# Fitting a minibinder to an archaeal CopG family regulator

The target is a CopG family transcriptional regulator from Archaea, possibly just one domain of it. The site lies in its C-terminal half, where helices and loops mix hydrophobic side chains with charged ones.

Target sequence: MATTIQVSESTRKKLARMKSSPRETYDELLNKLLSLVPEGDDEGRYTQAFRVGLLEARLDIKEGRLTPLPEAKKRLGL

The starting design, an 87-residue minibinder: GILSEFGHFSFKKKPDSPGNSNGVLIFYLPEDEDDPDDEIALNVDITVDKKNKKLTFEYESIAKSEKAKKLVKELEKEIEEEFKKDL

Folding the sequences together gives this model.
Amino acid sequence: MATTIQVSESTRKKLARMKSSPRETYDELLNKLLSLVPEGDDEGRYTQAFRVGLLEARLDIKEGRLTPLPEAKKRLGL
Amino acid sequence: GILSEFGHFSFKKKPDSPGNSNGVLIFYLPEDEDDPDDEIALNVDITVDKKNKKLTFEYESIAKSEKAKKLVKELEKEIEEEFKKDL
Repeated sequence: MATTIQVSESTRKKLARMKSSPRETYDELLNKLLSLVPEGDDEGRYTQAFRVGLLEARLDIKEGRLTPLPEAKKRLGL
Repeated sequence: GILSEFGHFSFKKKPDSPGNSNGVLIFYLPEDEDDPDDEIALNVDITVDKKNKKLTFEYESIAKSEKAKKLVKELEKEIEEEFKKDL
């Protein structure tokens, strides 16, 4: 069953430019992008929570959003 | 130690539960070679119960080589030792 999502015009244009051909659907493109997040290994699949965390960590590191250990402890109430 | 050499990680605070403070540490360790597919990562889900002075750690990781698996296990040990200092 197909559903819809709402994105800004700028986001739609960015997605369109990432298509490998005019025949690639947005659905195919989005699934391709999602597959770039590791899915599992010989021991099994990773949890979705882990996969989301990996994506967020890669972005944090890319953007220089690092957390010093003392700050993490403070936010945990330690 | 390994923690002092890897000072960059992602932290996400999770909503508190009754009596607990929760968060997730995510270490994304660079591959030790020029292989872009040899990713090493460690996720640490931490629960802090300050009233009972108890910490709970849950782990999930990516480590393909035996060297990487050993590094991850050493990092897990150091994280537990470091966080237990504050109880």

All structures and outcomes here are model predictions, and none has been tested experimentally. Each step makes one or more swaps in the parent sequence, meaning the best design so far, and is compared with it.

## The N-terminal loop and central strands

Proline in place of the binder's Gly7, together with isoleucine in place of Leu25, makes predicted binding stronger. Gly7 only grazes the target's Thr67, whereas Pro7 forms a backbone hydrogen bond with the target's Leu69. Position 25 has no steady contact either way, but the binder's Tyr28 gains a hydrogen bond to the target's Leu54 backbone. Proline may stiffen the loop, though the swaps cannot be credited separately. Both carry forward.

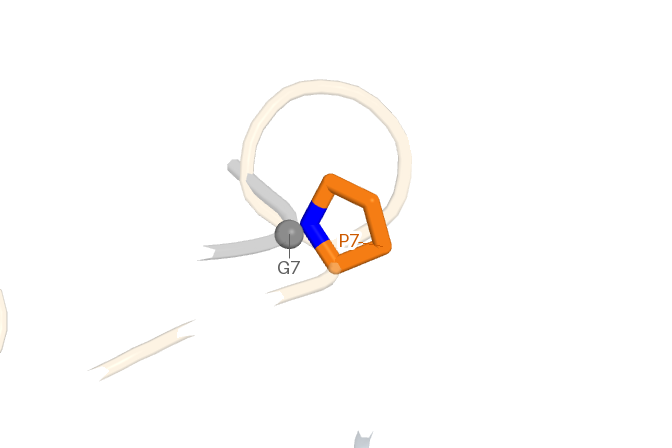
Proline in place of Gly7, with the old side chain gray and the new one orange; target residues, blue in these close-ups, are too distant to appear here. Throughout, dashed lines are the polar contacts of just the one model drawn; only those that persist from model to model count as bonds in the text.

If we introduce leucine in place of Ile26 and phenylalanine in place of Ala41, what the model shows is looser binding. Phe41 covers the target's Phe50, Gly53, Leu54 and Ala57, far more than alanine reaches. However, Leu26 loses the target's Leu54, and the binder's Tyr28 loses its hydrogen bond to it. The added bulk may disturb its neighbors. The parent sequence stays.

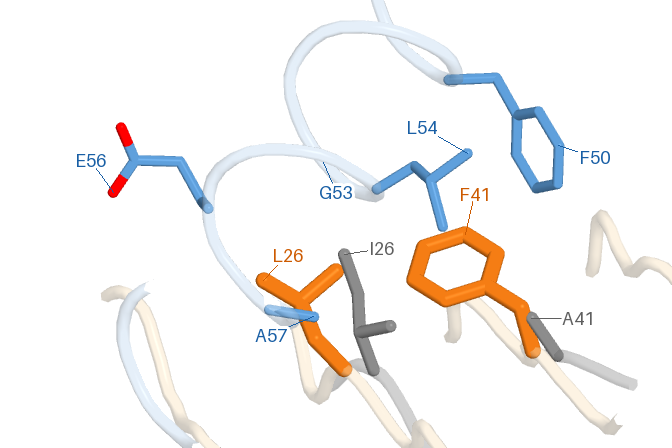
Leucine in place of Ile26 and phenylalanine in place of Ala41, near the target's Phe50, Gly53, Leu54 and Ala57.

The variant with serine in place of Asn43 is predicted to gain affinity for the target. Both side chains rest against the target's Phe50, so the contacts do not explain the gain. Perhaps a smaller polar group fits more easily beside the ring. Ser43 joins the parent sequence.

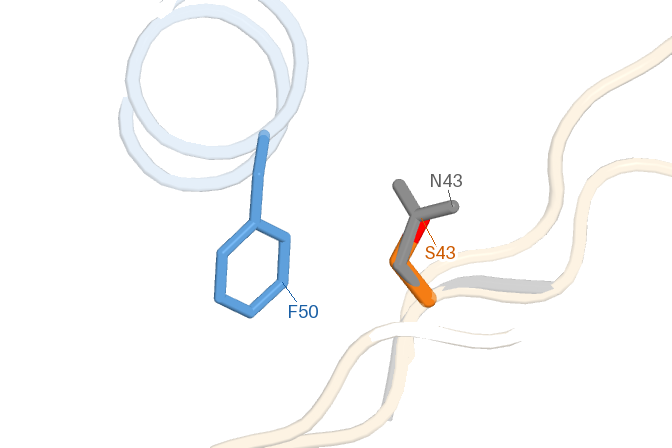
Serine in place of Asn43, beside the target's Phe50.

## Aromatic and polar contacts across the site

With valine in place of Phe9, the modelled complex binds about as tightly as with the parent sequence. Valine loses the target's Ala72 but keeps Leu69 and the backbone hydrogen bond with Thr67. The binder's Leu3 also reaches the target's Leu69, possibly compensating. The swap is not kept.

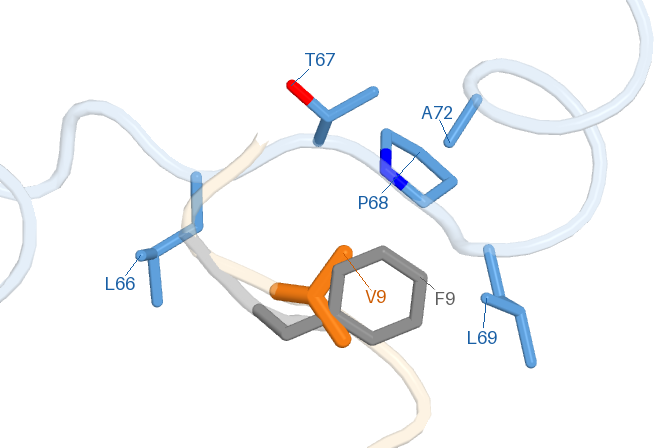
Valine in place of Phe9, near the target's Thr67, Leu69 and Ala72.

When glutamate is introduced in place of Tyr28, predicted binding declines. Tyrosine lies against the target's Leu54, Ala57, Arg58 and Ile61 and hydrogen-bonds to the Leu54 backbone. Glutamate retains only Arg58, now with a salt bridge, which apparently cannot repay the loss of a broad ring and its hydroxyl. Tyr28 stays.

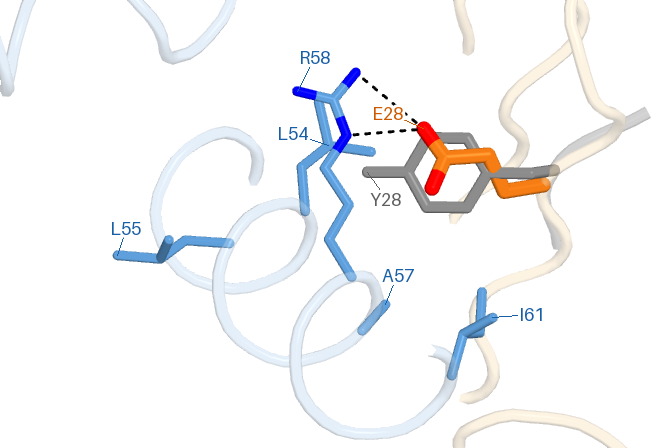
Glutamate in place of Tyr28, facing the target's Leu54, Ala57, Arg58 and Ile61.

Arginine in place of the binder's Glu60 makes predicted binding much weaker. Glutamate hydrogen-bonds to the target's Thr47, including its backbone, and leans on Phe50. Arginine keeps only Phe50. A carboxylate accepts hydrogen bonds while arginine's side chain donates them, which probably explains the mismatch. The swap is dropped.

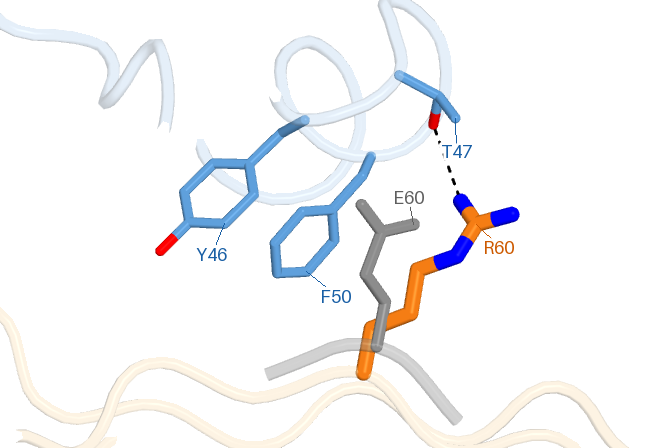
Arginine in place of Glu60, near the target's Tyr46, Thr47 and Phe50.

If we introduce tyrosine in place of Phe11 and valine in place of Glu82, we can expect much looser binding. Tyr11 keeps the ring's contacts with the target's Thr67, Ala72, Arg75 and Leu76, while Val82 loses the salt bridge to the target's Lys73. That loss, or a hydroxyl in a largely nonpolar spot, could be responsible. Neither swap is kept.

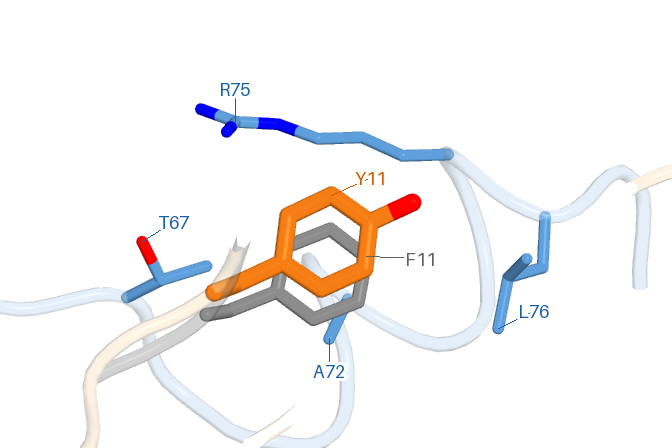
Tyrosine in place of Phe11, among the target's Thr67, Ala72, Arg75 and Leu76.

The variant with threonine in place of Ser10 is expected to lose affinity. Both touch the target's Ala57 and Asp60, but only serine hydrogen-bonds to Asp60. Threonine's extra methyl may keep its hydroxyl from turning the same way. Ser10 remains.

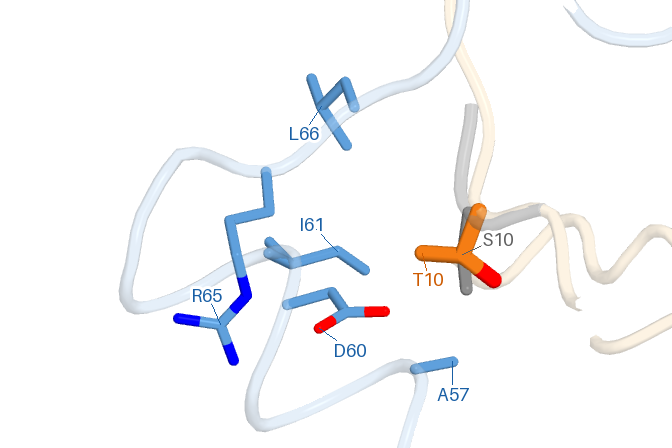
Threonine in place of Ser10, near the target's Ala57 and Asp60.

## The helix and the neighboring sheet

With isoleucine in place of Glu39 and aspartate in place of Glu82, the modelled complex binds about as tightly as before. Ile39 gives up a salt bridge to the target's Arg58. Asp82 loses contact with the target's Leu69 but keeps the salt bridge and backbone hydrogen bond to Lys73. The Arg58 bridge thus looks dispensable, unless the swaps offset each other. The parent sequence is unchanged.

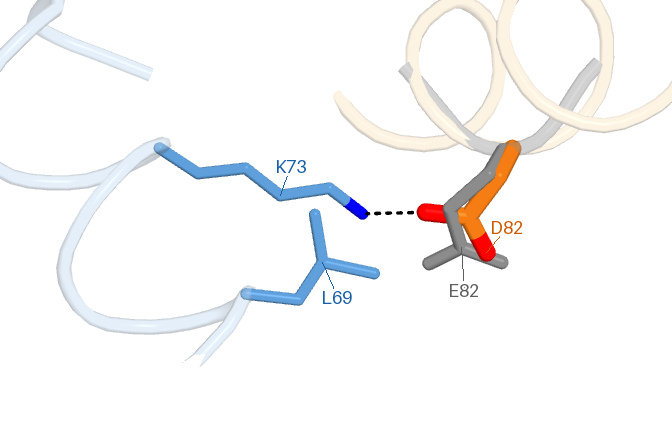
Aspartate in place of Glu82, beside the target's Leu69 and Lys73.

When leucine in place of Glu60 and tyrosine in place of Phe83 are introduced, predicted binding declines sharply. Tyr83 keeps the target's Leu69, Lys73 and Leu78 and adds Leu76. Leu60, like arginine earlier, loses the hydrogen bonds to the target's Thr47. That is the likelier cause, though tyrosine may contribute. Both are discarded.

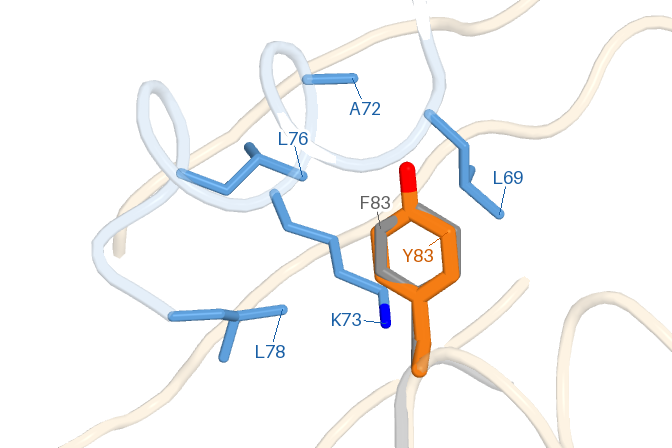
Tyrosine in place of Phe83, near the target's Leu69, Lys73, Leu76 and Leu78.

Leucine in place of the binder's Ile46 makes predicted binding essentially no different. Isoleucine sits against the target's Leu76, and leucine merely brushes it, suggesting that this contact need not be snug. Ile46 stays.

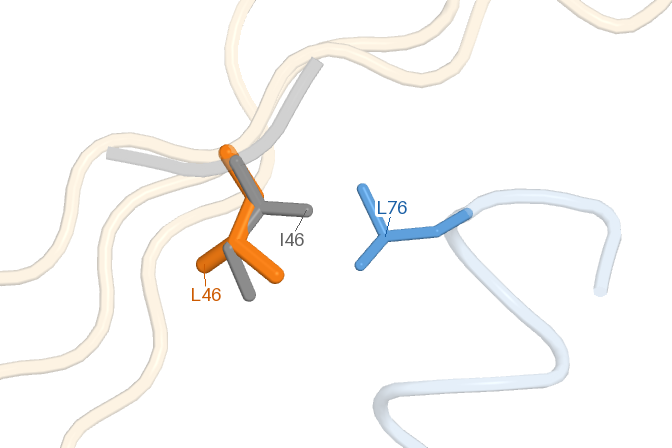
Leucine in place of Ile46, beside the target's Leu76.

## Around the binder's aromatic residues

If we introduce valine in place of Phe9 and histidine in place of Phe11, the prediction is looser binding. Val9 retains only its backbone bond to the target's Thr67. His11 keeps the target's Ala72 and Arg75 but loses Thr67 and Leu76. Since valine alone is neutral, the smaller, more polar histidine probably causes the drop, alone or in combination. Neither carries forward.

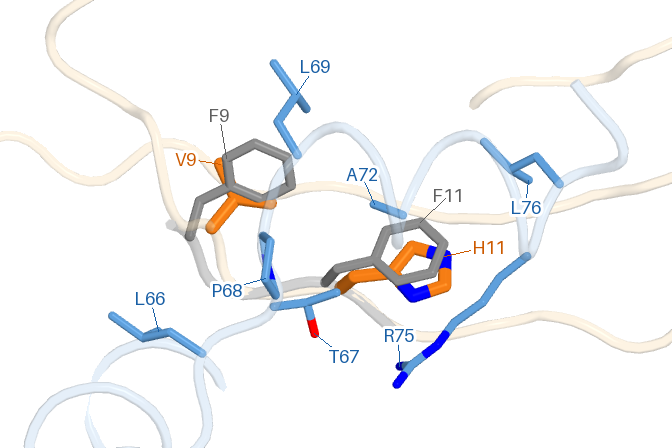
Valine in place of Phe9 and histidine in place of Phe11, near the target's Thr67, Leu69, Ala72, Arg75 and Leu76.

The variant with alanine in place of Phe11 and glutamate in place of Tyr28 is predicted to lose a great deal of affinity. Ala11 makes a backbone hydrogen bond to the target's Arg75 but leaves Ala72 and Leu76. Glu28 again trades ring contacts for a salt bridge to the target's Arg58. The loss exceeds that from Glu28 alone, which argues that the Phe11 ring matters too. Both rings stay.

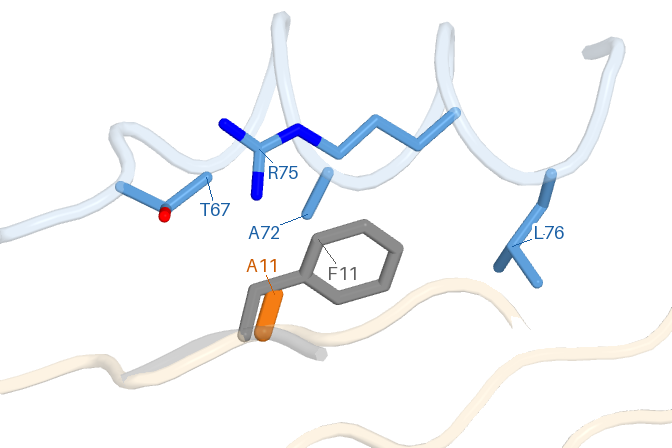
Alanine in place of Phe11, facing the target's Thr67, Ala72, Arg75 and Leu76.

With lysine in place of Tyr28 and aspartate in place of Glu60, the modelled complex binds far less tightly than with the parent sequence. Of tyrosine's partners on the target, lysine keeps only Ile61. Aspartate preserves the charge yet loses the hydrogen bonds to the target's Thr47, presumably because it is too short. The blame cannot be divided, and both swaps are dropped.

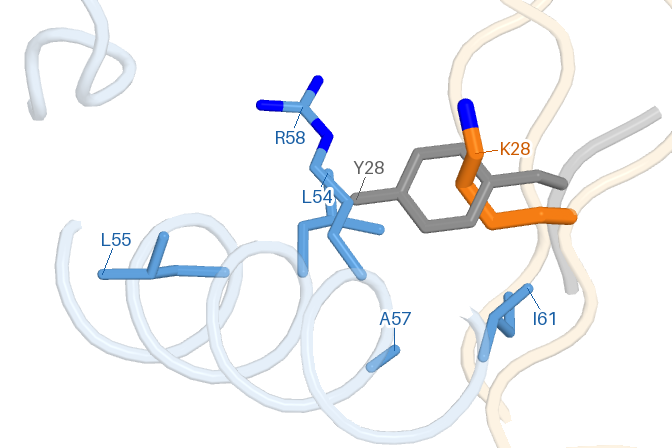
Lysine in place of Tyr28, near the target's Leu54, Ala57, Arg58 and Ile61.

## The loop, the sheet face and the helix

When alanine is introduced in place of Pro7, predicted binding declines. In the current parent sequence, proline only skims the target's Thr67, Pro68 and Leu69, while alanine makes a backbone hydrogen bond with Leu69. The contacts therefore do not explain the result, and proline's value may lie in restraining the loop. Pro7 is retained.

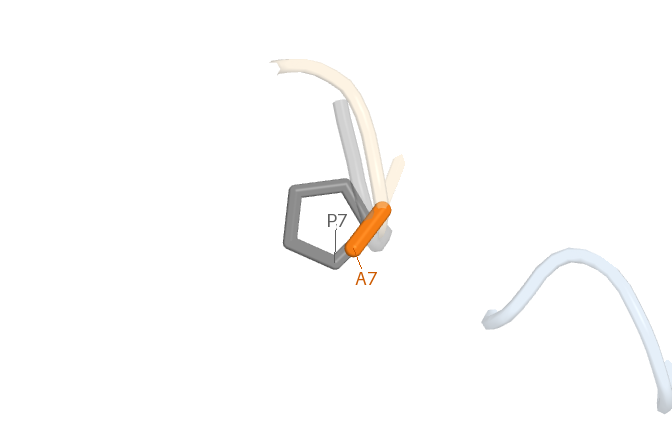
Alanine in place of Pro7, with no target residue near enough to draw.

Tryptophan in place of Glu60 makes predicted binding much weaker. The large ring touches the target's Thr47 and Phe50, just as glutamate does, but forms no hydrogen bond to Thr47. Filling the space is apparently no substitute for that polar pairing. Glu60 stays.

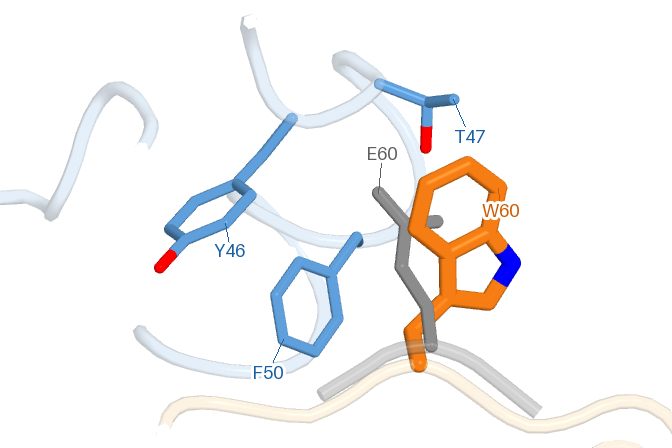
Tryptophan in place of Glu60, near the target's Tyr46, Thr47 and Phe50.

If we introduce arginine in place of Tyr28, what we see in the model is looser binding. Arginine keeps the target's Ile61, loses Leu54 and Ala57, and brings a positive charge close to Arg58. Repulsion may contribute, but glutamate also does worse here, so the missing tyrosine contacts are the likelier common cause. The swap is not kept.

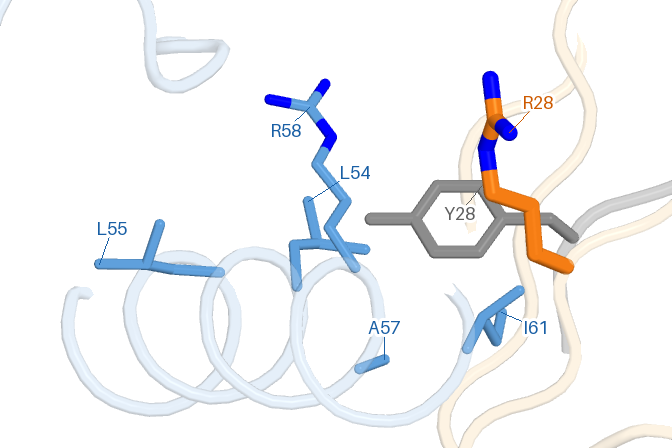
Arginine in place of Tyr28, facing the target's Leu54, Ala57, Arg58 and Ile61.

The variant with lysine in place of the binder's Ser61 is expected to lose much of its affinity. Either residue makes only glancing contact with the target's Tyr46 and Phe50, so direct contacts do not explain this. The binder's Tyr28 does lose its hydrogen bond to the target's Leu54 and its contact with Ala57, hinting at a wider shift. Ser61 remains.

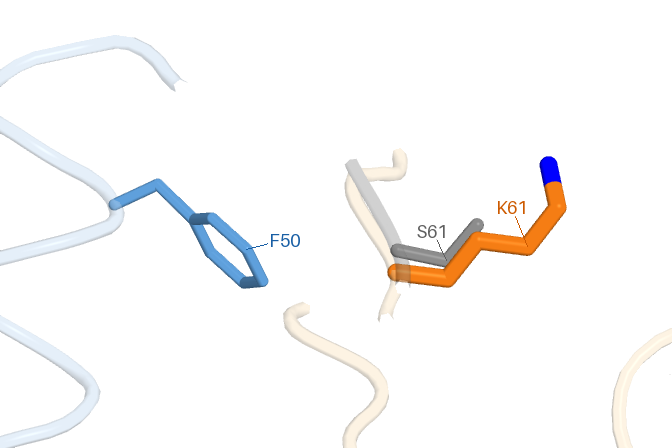
Lysine in place of Ser61, near the target's Phe50.

With leucine in place of Phe83, the modelled complex binds less tightly than with the parent sequence. Leucine still meets the target's Lys73 and Leu78 but loses Leu69, and the binder's Glu82 loses its backbone hydrogen bond to Lys73. The larger ring probably spans this patch better, and it stays.

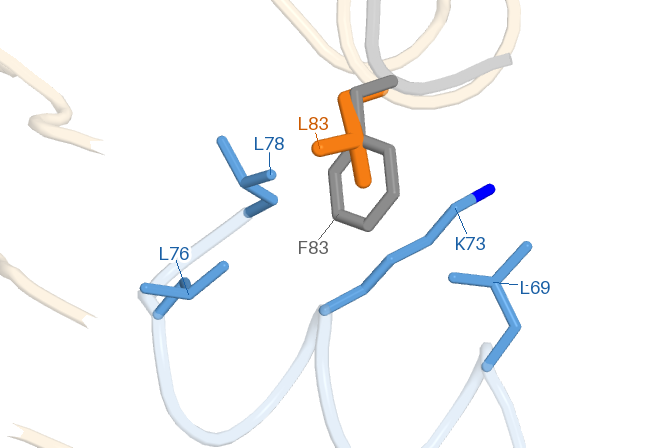
Leucine in place of Phe83, among the target's Leu69, Lys73, Leu76 and Leu78.

## What this target wants from a binder

The best design carries Pro7, Ile25 and Ser43. It is predicted to bind far better than the starting design, with a confidently modelled interface.

Final sequence: GILSEFPHFSFKKKPDSPGNSNGVIIFYLPEDEDDPDDEIALSVDITVDKKNKKLTFEYESIAKSEKAKKLVKELEKEIEEEFKKDL

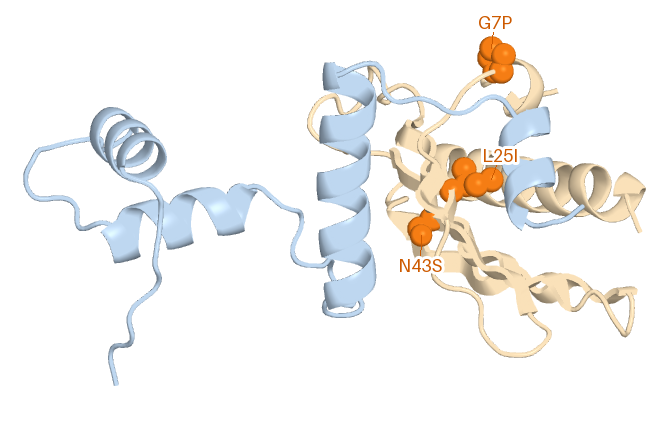
The whole final complex, with the target pale blue, the binder pale orange and the side chains that differ from the start as orange spheres.

The predictions favor glutamate at binder position 60, with the reach and chemistry to hydrogen-bond to the target's Thr47. Every variant replacing it loses those bonds and fares far worse. They also favor aromatic rings on the binder: Tyr28 across the target's Leu54, Ala57 and Ile61, Phe11 against Ala72 and Leu76, and Phe83 between Leu69 and Leu78.

Elsewhere on the binder, the models prefer proline at 7, serine at 10 to pair with the target's Asp60, and serine at 43 and 61, both near the target's Phe50. An acid at 82 facing the target's Lys73 looks worth keeping, though that evidence comes only from paired swaps. Binder positions 9, 46 and probably 39 allow some freedom.

The predictions argue against trading Tyr28 for a charged residue, making Phe11 smaller or more polar, or putting lysine at 61. They also caution against adding bulk just to touch more of the target, especially where an existing hydrogen bond is lost.